Substitutions in a minibinder against a Marinimicrobia DUF309 protein

The target is a DUF309 domain-containing protein from a Marinimicrobia bacterium.

Target sequence: MKISLTKGSQKSDPFLFMLESVNEFEYFDKGIRYFNANQYKQAHKEWEILWKLIGNHPRRNGLKVFLQLTGIYQNIQLEKWDAVRYGIRIAGLRLCENITMIKALVEVASIERFLSVYVEKKISLKAFDELQIQRKWGRVHKDLGTK

Starting minibinder: MELSEDLREAIAYIKGSPWHLGEDELEEIIDDVFDDDIDTDDPELTRNVRKLLRETYEEVLEERREEEE

Modelled complex:
């Protein structure tokens, strides 16, 4: 994909934090637990609640990749390969655009590898089972006394 | 109308999305299609592609509303 970042150039403030409250972390982490259990509809539901809770603020853009990952995996299960290919492309763009916020919360290498692989026709069930979202420990919202 | 690969994939994404896409997400999809795949000065084609993507979106919203009953 040769999509330039110029139009999406409302660049994230490099010091934006995607999550700011205990409640927001709880929804994010619950979505991760569902995602890692291959319950993609439930993960999406939790992250959509988080999306609405944050509201219309640039820090919310870091959540796009996670919503898109749930869609990718559901479309793999439904064998909707055109949708899978498109979803992989746009999730890659959203990851690149919001990488600083995302990598503060999760290990990104496995996500990057997954999104860098192009799907031609089908994705094996083995590839489907291999992506696990790994939280980084220790980062908490500043208002909770973490610097 | 003959559909480019990227336009076909965008339509499939809209139809396959497991959540209700918002208006801003639809506009991002439209922008991506024109940046990457529809390189034309033809305003009629441009309008027809936007209409196709919008109508696909509206059909999905109607389908999802029906399923939630």
């Amino acid at each position: 994909m040769k999509i330039s970042l110029t139009k999406g150039s409302q660049k994230s403030d490099p010091f934006l934090f995607m999550l700011e409250s205990v409640n927001e972390f709880e929804y994010f982490d619950k979505g991760i637990r569902y995602f890692n259990a291959n319950q993609y509809k439930q993960a999406h539901k939790e992250w959509e609640i988080l999306w609405k809770l944050i509201g219309n603020h640039p820090r919310r853009n870091g959540l796009k990749v996670f919503l898109q990952l749930t869609g990718i995996y559901q479309n793999i299960q439904l064998e909707k390969w055109d949708a899978v290919r498109y979803g992989i492309r746009i999730a890659g763009l959203r990851l690149c655009e919001n990488i600083t916020m995302i990598k503060a919360l999760v290990e990104v290498a496995s996500i990057e590898r997954f999104l860098s692989v192009y799907v031609e026709k089908k994705i094996s069930l083995k590839a489907f089972d291999e992506l696990q979202i790994q939280r980084k420990w220790g980062r908490v919202h500043k208002d909770l006394g973490t610097k | 109308m003959e559909l480019s690969e990227d336009l076909r994939e965008a339509i499939a994404y809209i139809k396959g999305s497991p959540w209700h896409l918002g208006e801003d997400e639809l506009e991002e999809i439209i922008d991506d299609v024109f940046d990457d795949d529809i390189d034309t000065d033809d305003p009629e084609l441009t309008r027809n592609v936007r209409k196709l993507l919008r109508e696909t979106y509206e059909e999905v919203l109607e389908e999802r509303r029906e399923e939630e009953e």

All structures and effects on binding described here were computed, not measured.

Trial 1. With Glu5→Arg, Gly16→Ala and Asp36→Asn in the binder, predicted binding came out stronger than for the starting design, which had no reliable docked position. In the variant, Ala16 on helix 1 packed against target Lys80, Arg5 sat near the like-charged target Arg85, and Asn36 on helix 2 made no lasting contact. Alanine favors a helix more than glycine does, which may have helped, though no substitution was tested alone. This became the parent, the best design so far and the base for further substitutions.

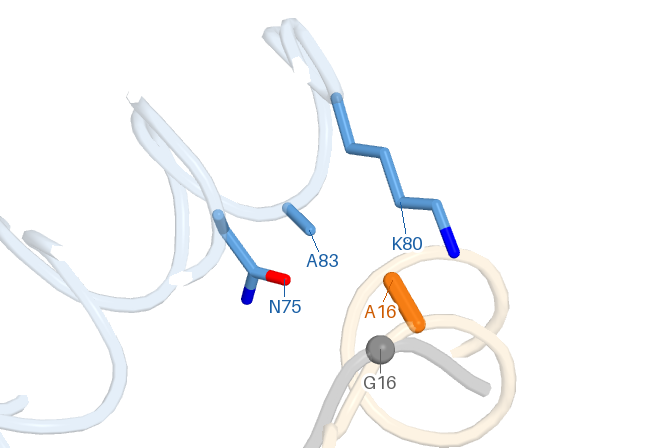
Gly16→Ala near target Asn75, Lys80 and Ala83, with the old side chain gray, the new one orange and target residues blue. In every panel, a dashed line is a polar contact in that particular model; the description keeps to bonds found in a majority of the models.

Trial 2. With Ala10→Leu and Tyr13→Glu in place, the binder plausibly bound far worse than the parent. Both sit on helix 1, where Ala10 had touched target Tyr86 and Tyr13 had covered target Ala83, Tyr86, Gly87 and Ile90. The variant could not be placed with confidence. A carboxylate probably suits that largely nonpolar patch poorly, and leucine may have crowded the space alanine filled.

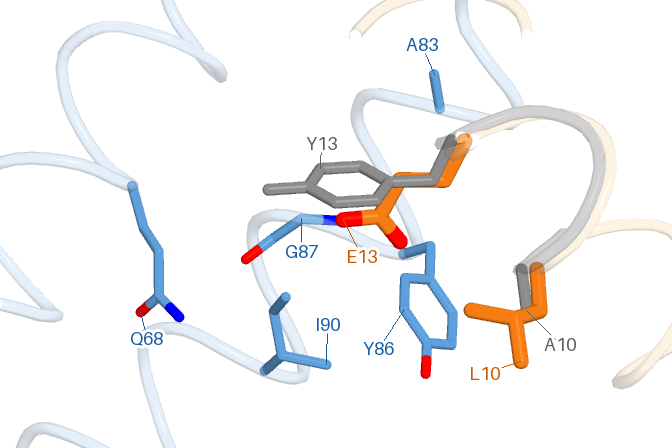
Tyr13→Glu and Ala10→Leu, overlaid on the parent's pose, with target Ala83, Tyr86, Gly87 and Ile90.

Trial 3. The predicted outcome of Glu9→Gln and Asp24→Asn was a loss in binding. Binder Glu9 had packed against target Asp82 and Tyr86 and formed salt bridges with target Arg85 and Arg89, while Asp24 on helix 2 only grazed target Trp51. No dependable pose remained. Losing the salt bridges likely outweighed any relief from repulsion by Asp82.

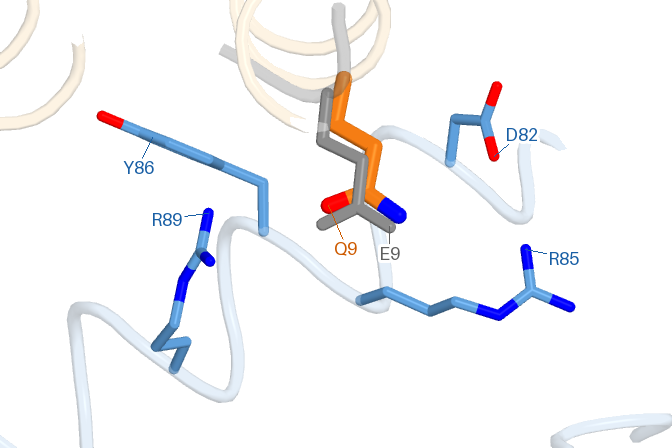
Glu9→Gln among target Asp82, Arg85, Tyr86 and Arg89.

Trial 4. Ile11→Val with Asp24→Glu was predicted to leave affinity about equal to the parent's. Neither side chain at binder position 11 made steady contact, and the longer Glu24 merely brushed target Arg60 as well as Trp51. Conservative changes outside the core of the interface seemed to matter little, and the parent was kept.

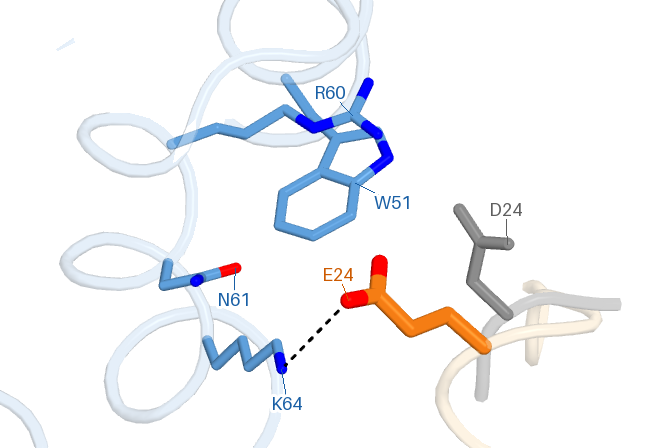
Asp24→Glu near target Trp51, Arg60, Asn61 and Lys64.

Trial 5. Ala12→His and Tyr13→Leu gave what was likely a far poorer binder than the parent, with no trustworthy pose. Binder Ala12 had rested against target Asp82, where a histidine ring may not fit. Leucine kept position 13 hydrophobic but perhaps could not cover the target's Ala83-to-Ile90 patch as a broad aromatic ring did.

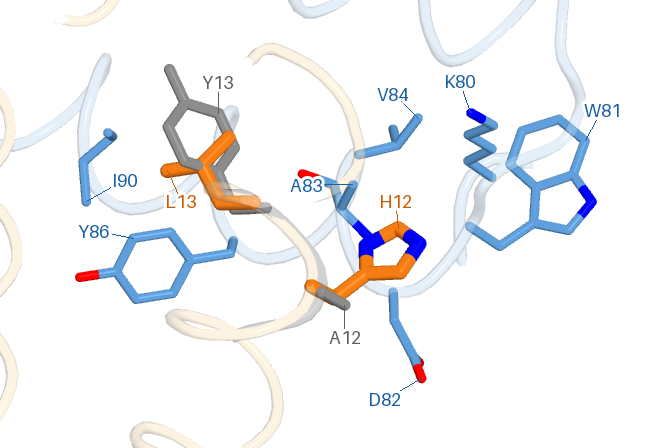
Tyr13→Leu and Ala12→His, overlaid on the parent's pose, with target Asp82, Ala83, Tyr86 and Ile90.

Trial 6. With Ala16→Met and Glu28→Tyr, computed binding came out weaker than the parent's. Glu28 on binder helix 2 had formed salt bridges with target Lys64 and Arg94, which tyrosine cannot do, and methionine added bulk where Ala16 had met target Lys80. Either could explain why the pose became uncertain.

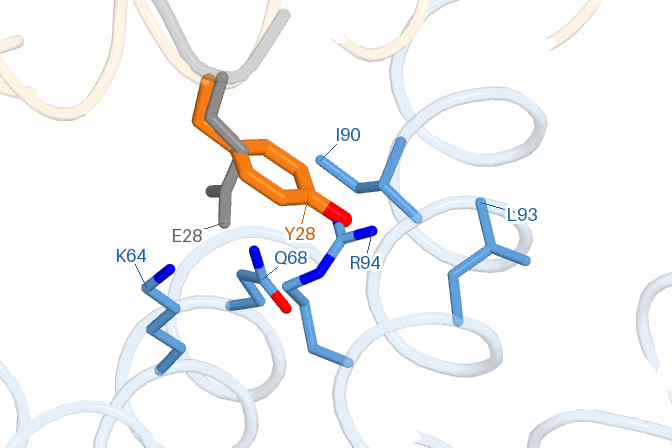
Glu28→Tyr, overlaid on the parent's pose, with target Lys64, Ile90 and Arg94.

Trial 7. Given Glu9→Asp, Ala16→Ser and Asp32→His, the binder plausibly bound far worse, and its placement was unresolved. Aspartate kept the charge at position 9 but may have been too short to reach target Arg85 and Arg89. Histidine replaced the helix 2 carboxylate that had paired with target Arg94, and serine put a polar, less helix-friendly residue where alanine had touched target Lys80.

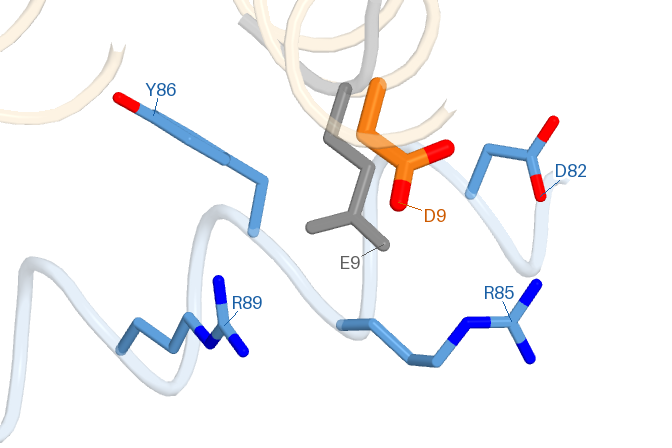
Glu9→Asp among target Asp82, Arg85, Tyr86 and Arg89.

Trial 8. The modelled outcome of Asp6→Leu and His20→Leu was a large improvement. On binder helix 1, Asp6 had hardly reached target Tyr86 and Arg89, whereas Leu6 packed against both. Leucine can lie along an aromatic ring and the aliphatic stem of an arginine, so this was the likelier source of the gain, although it was not isolated. In the loop, His20 had skimmed target Glu48, and Leu20 had no consistent partner. This variant became the parent.

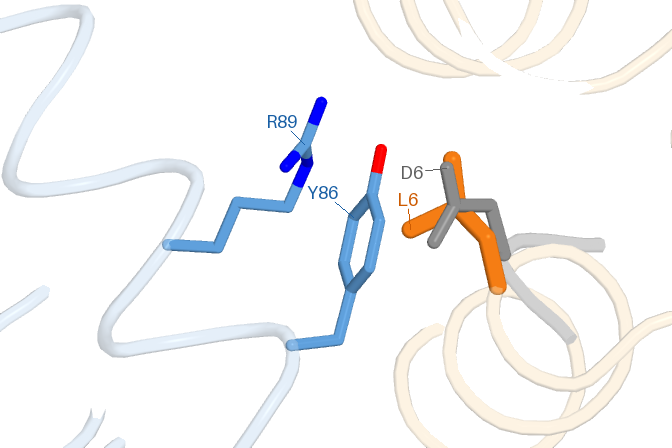
Asp6→Leu beside target Tyr86 and Arg89.

Trial 9. Ser17→Asn, Leu26→Ala and Glu59→Arg together were predicted to reduce affinity. In the binder's loop, Ser17 had lightly touched target Asn75, and Asn17 added only a faint contact with target Gly71. Positions 26 and 59, on helices 2 and 3, held no contact before or after. The contacts did not explain the loss.

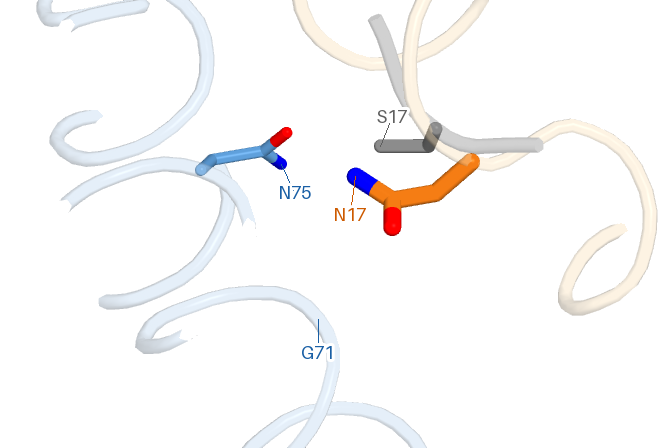
Ser17→Asn near target Gly71 and Asn75.

Trial 10. Arg5→Asn, Ile29→Arg and Asp32→Glu made a probably much poorer binder than the parent, without a credible pose. Binder Ile29 had packed against target Tyr86, and in this parent Asp32 hydrogen-bonded to that tyrosine and paired with target Arg89. A positive charge beside this arginine-rich surface, or a longer acid, could have upset the arrangement. Removing Arg5's repulsion with target Arg85 evidently did not compensate.

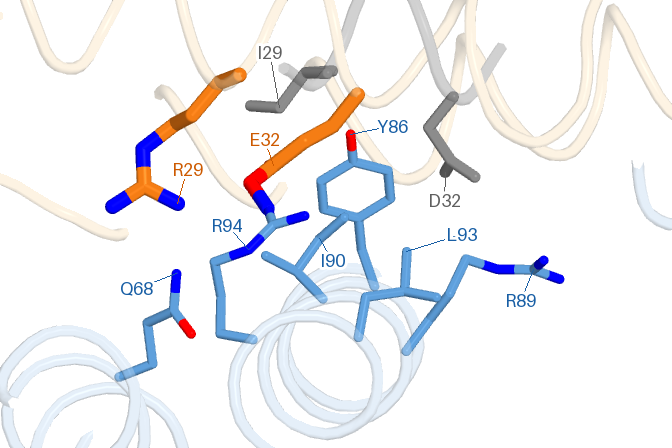
Asp32→Glu and Ile29→Arg with target Tyr86, Arg89, Ile90 and Arg94.

Trial 11. With Ala10→Lys, Ala12→Asn and Leu21→Val, predicted binding came out far weaker, and docking was unreliable. The binder's alanines had fitted against the target helix, Ala10 at Tyr86 and Ala12 at Asp82 and Ala83. As in trials 2 and 5, larger side chains may have held the helices apart. Valine also shortened the loop residue that had leaned on target Trp51.

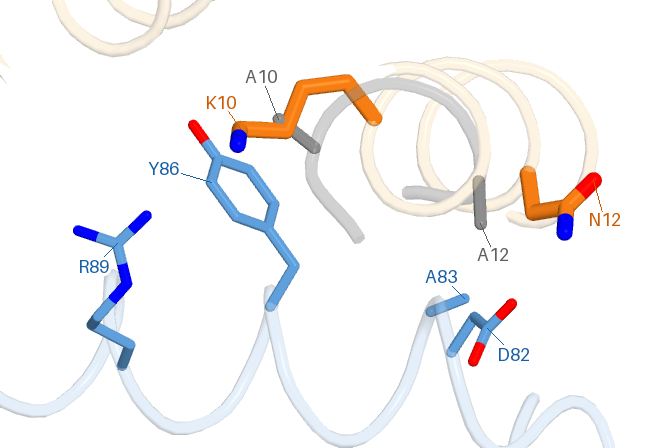
Ala12→Asn and Ala10→Lys with target Asp82, Ala83, Tyr86 and Arg89.

Trial 12. Carrying Glu9→Ala, Ala10→Ser and Leu21→Lys, the binder plausibly bound far worse and had no convincing pose. In this parent, Glu9 packed against target Asp82, Arg85 and Tyr86 and hydrogen-bonded to target Tyr118, which alanine could scarcely reproduce. Ser10 and Lys21 also brought polar groups to sites that had packed against target Tyr86 and Trp51.

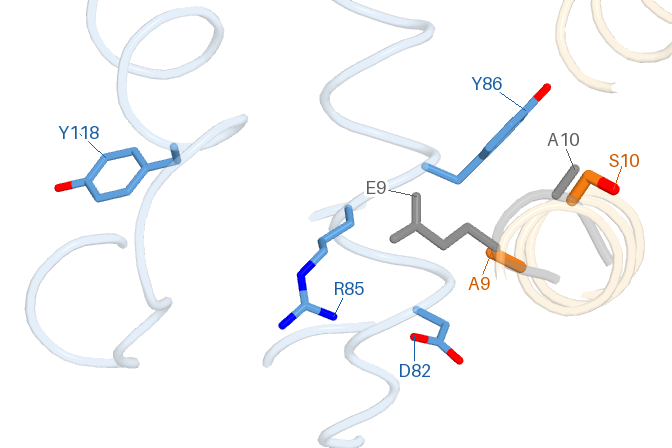
Glu9→Ala and Ala10→Ser with target Asp82, Arg85, Tyr86 and Tyr118.

Trial 13. The computed result of Glu9→Gln and Asp32→Gln was a large loss. Here the complex could still be modelled. Binder Gln9 kept the packing against target Asp82, Arg85 and Tyr86 but lost the hydrogen bond to Tyr118. Gln32 kept the hydrogen bond to target Tyr86 but lost the salt bridge to Arg89. Elsewhere, binder Glu28 came near the like-charged target Glu97, while binder Arg5 left target Arg85. With so much contact preserved, the result suggested that one or both negative charges mattered.

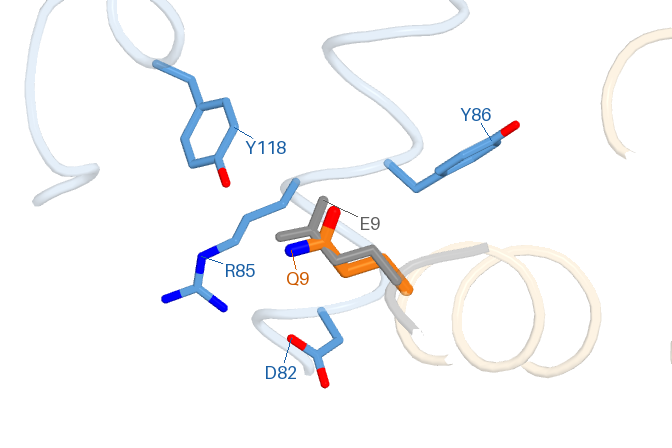
Glu9→Gln among target Asp82, Arg85, Tyr86 and Tyr118.

Trial 14. Glu9→Gln, Tyr13→Arg and Glu28→Gln were predicted to reduce affinity sharply, leaving no well-defined pose. The binder gave up the ring that lay on target Tyr86 and Gly87, the acid that bonded to target Tyr118, and the acid that paired with target Lys64 and Arg94. All three substitutions made it more positive, probably a poor match for this basic surface.

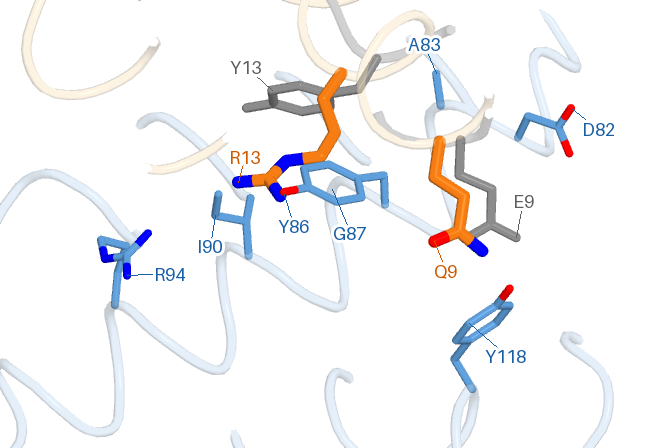
Tyr13→Arg and Glu9→Gln, overlaid on the parent's pose, with target Asp82, Tyr86, Gly87 and Tyr118.

Trial 15. Ser17→Asn and Trp19→Asp in the binder's loop gave a likely poorer binder than the parent. Trp19 had packed against target His44, whereas Asp19 only grazed His44 and the acidic Glu48. Asn17 lost serine's light touch on target Asn75. Trading a large ring for a small acid near a glutamate may have caused the decline.

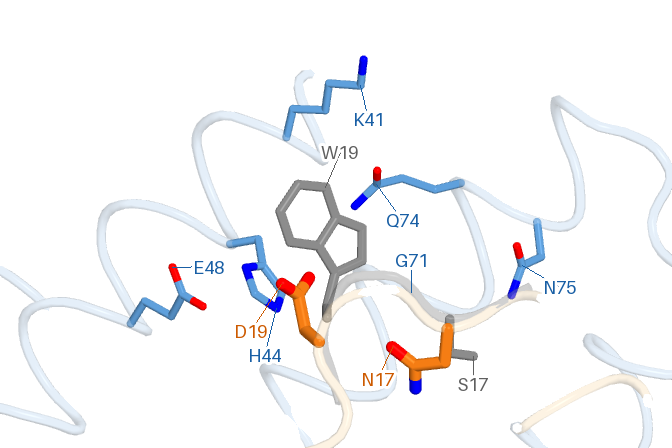
Trp19→Asp and Ser17→Asn with target His44, Glu48, Gly71 and Asn75.

Trial 16. With Ser17→Asn, Phe34→Ile and Glu69→Ala, predicted binding came out stronger than the parent's. This time binder Asn17 hydrogen-bonded to target Asn75, as two amides readily can. Position 34 on helix 2 and position 69 at the C-terminus made no steady contact in either form. The loop apparently shifted, since binder Leu20 now packed against target Leu67 and binder Trp19 left target His44. Asn17 had also appeared in two weaker variants, so any benefit from it seemed to depend on context. These substitutions were kept.

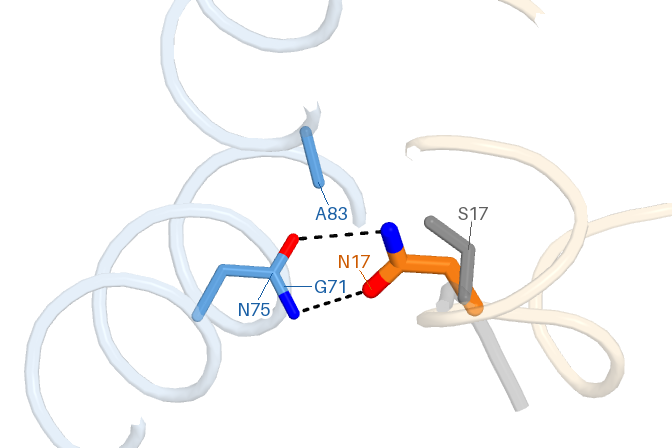
Ser17→Asn near target Gly71, Asn75 and Ala83.

The trial 16 design was the best overall, combining the substitutions from trials 1, 8 and 16. It had a confidently modelled interface and was predicted to bind far better than the start.

Final minibinder: MELSRLLREAIAYIKANPWLLGEDELEEIIDDVIDNDIDTDDPELTRNVRKLLRETYEEVLEERREEEA

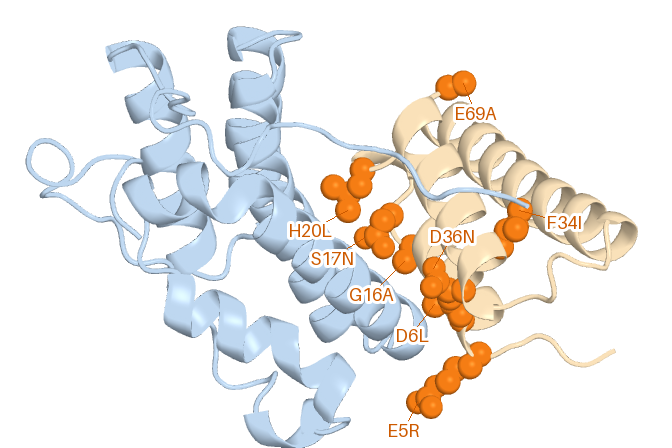
The final complex, with the target pale blue, the binder pale orange and side chains that differ from the start as orange spheres.

The predictions favored a binder built around target Tyr86 and its helix, though every trial changed several residues, so individual roles are inferred. On binder helix 1, that meant hydrophobic Leu6 against target Tyr86 and Arg89, small alanines at 10 and 12, and aromatic Tyr13 over target Ala83, Tyr86, Gly87 and Ile90. Binder Glu9 lay against target Asp82, Arg85 and Tyr86, and binder Arg8 paired with Asp82. Helix 2 supplied nonpolar Ile29 against target Tyr86 and two acids, Glu28 for target Arg94 and Asp32 for target Tyr86 and Arg89. In the loop, the favored design set Asn17 against target Asn75 and Leu20 against target Leu67.

The predictions disfavored variants that enlarged the binder's alanines at 10 or 12, replaced Tyr13, put a charge at 29, or neutralized or resized the acids at 9, 28 and 32.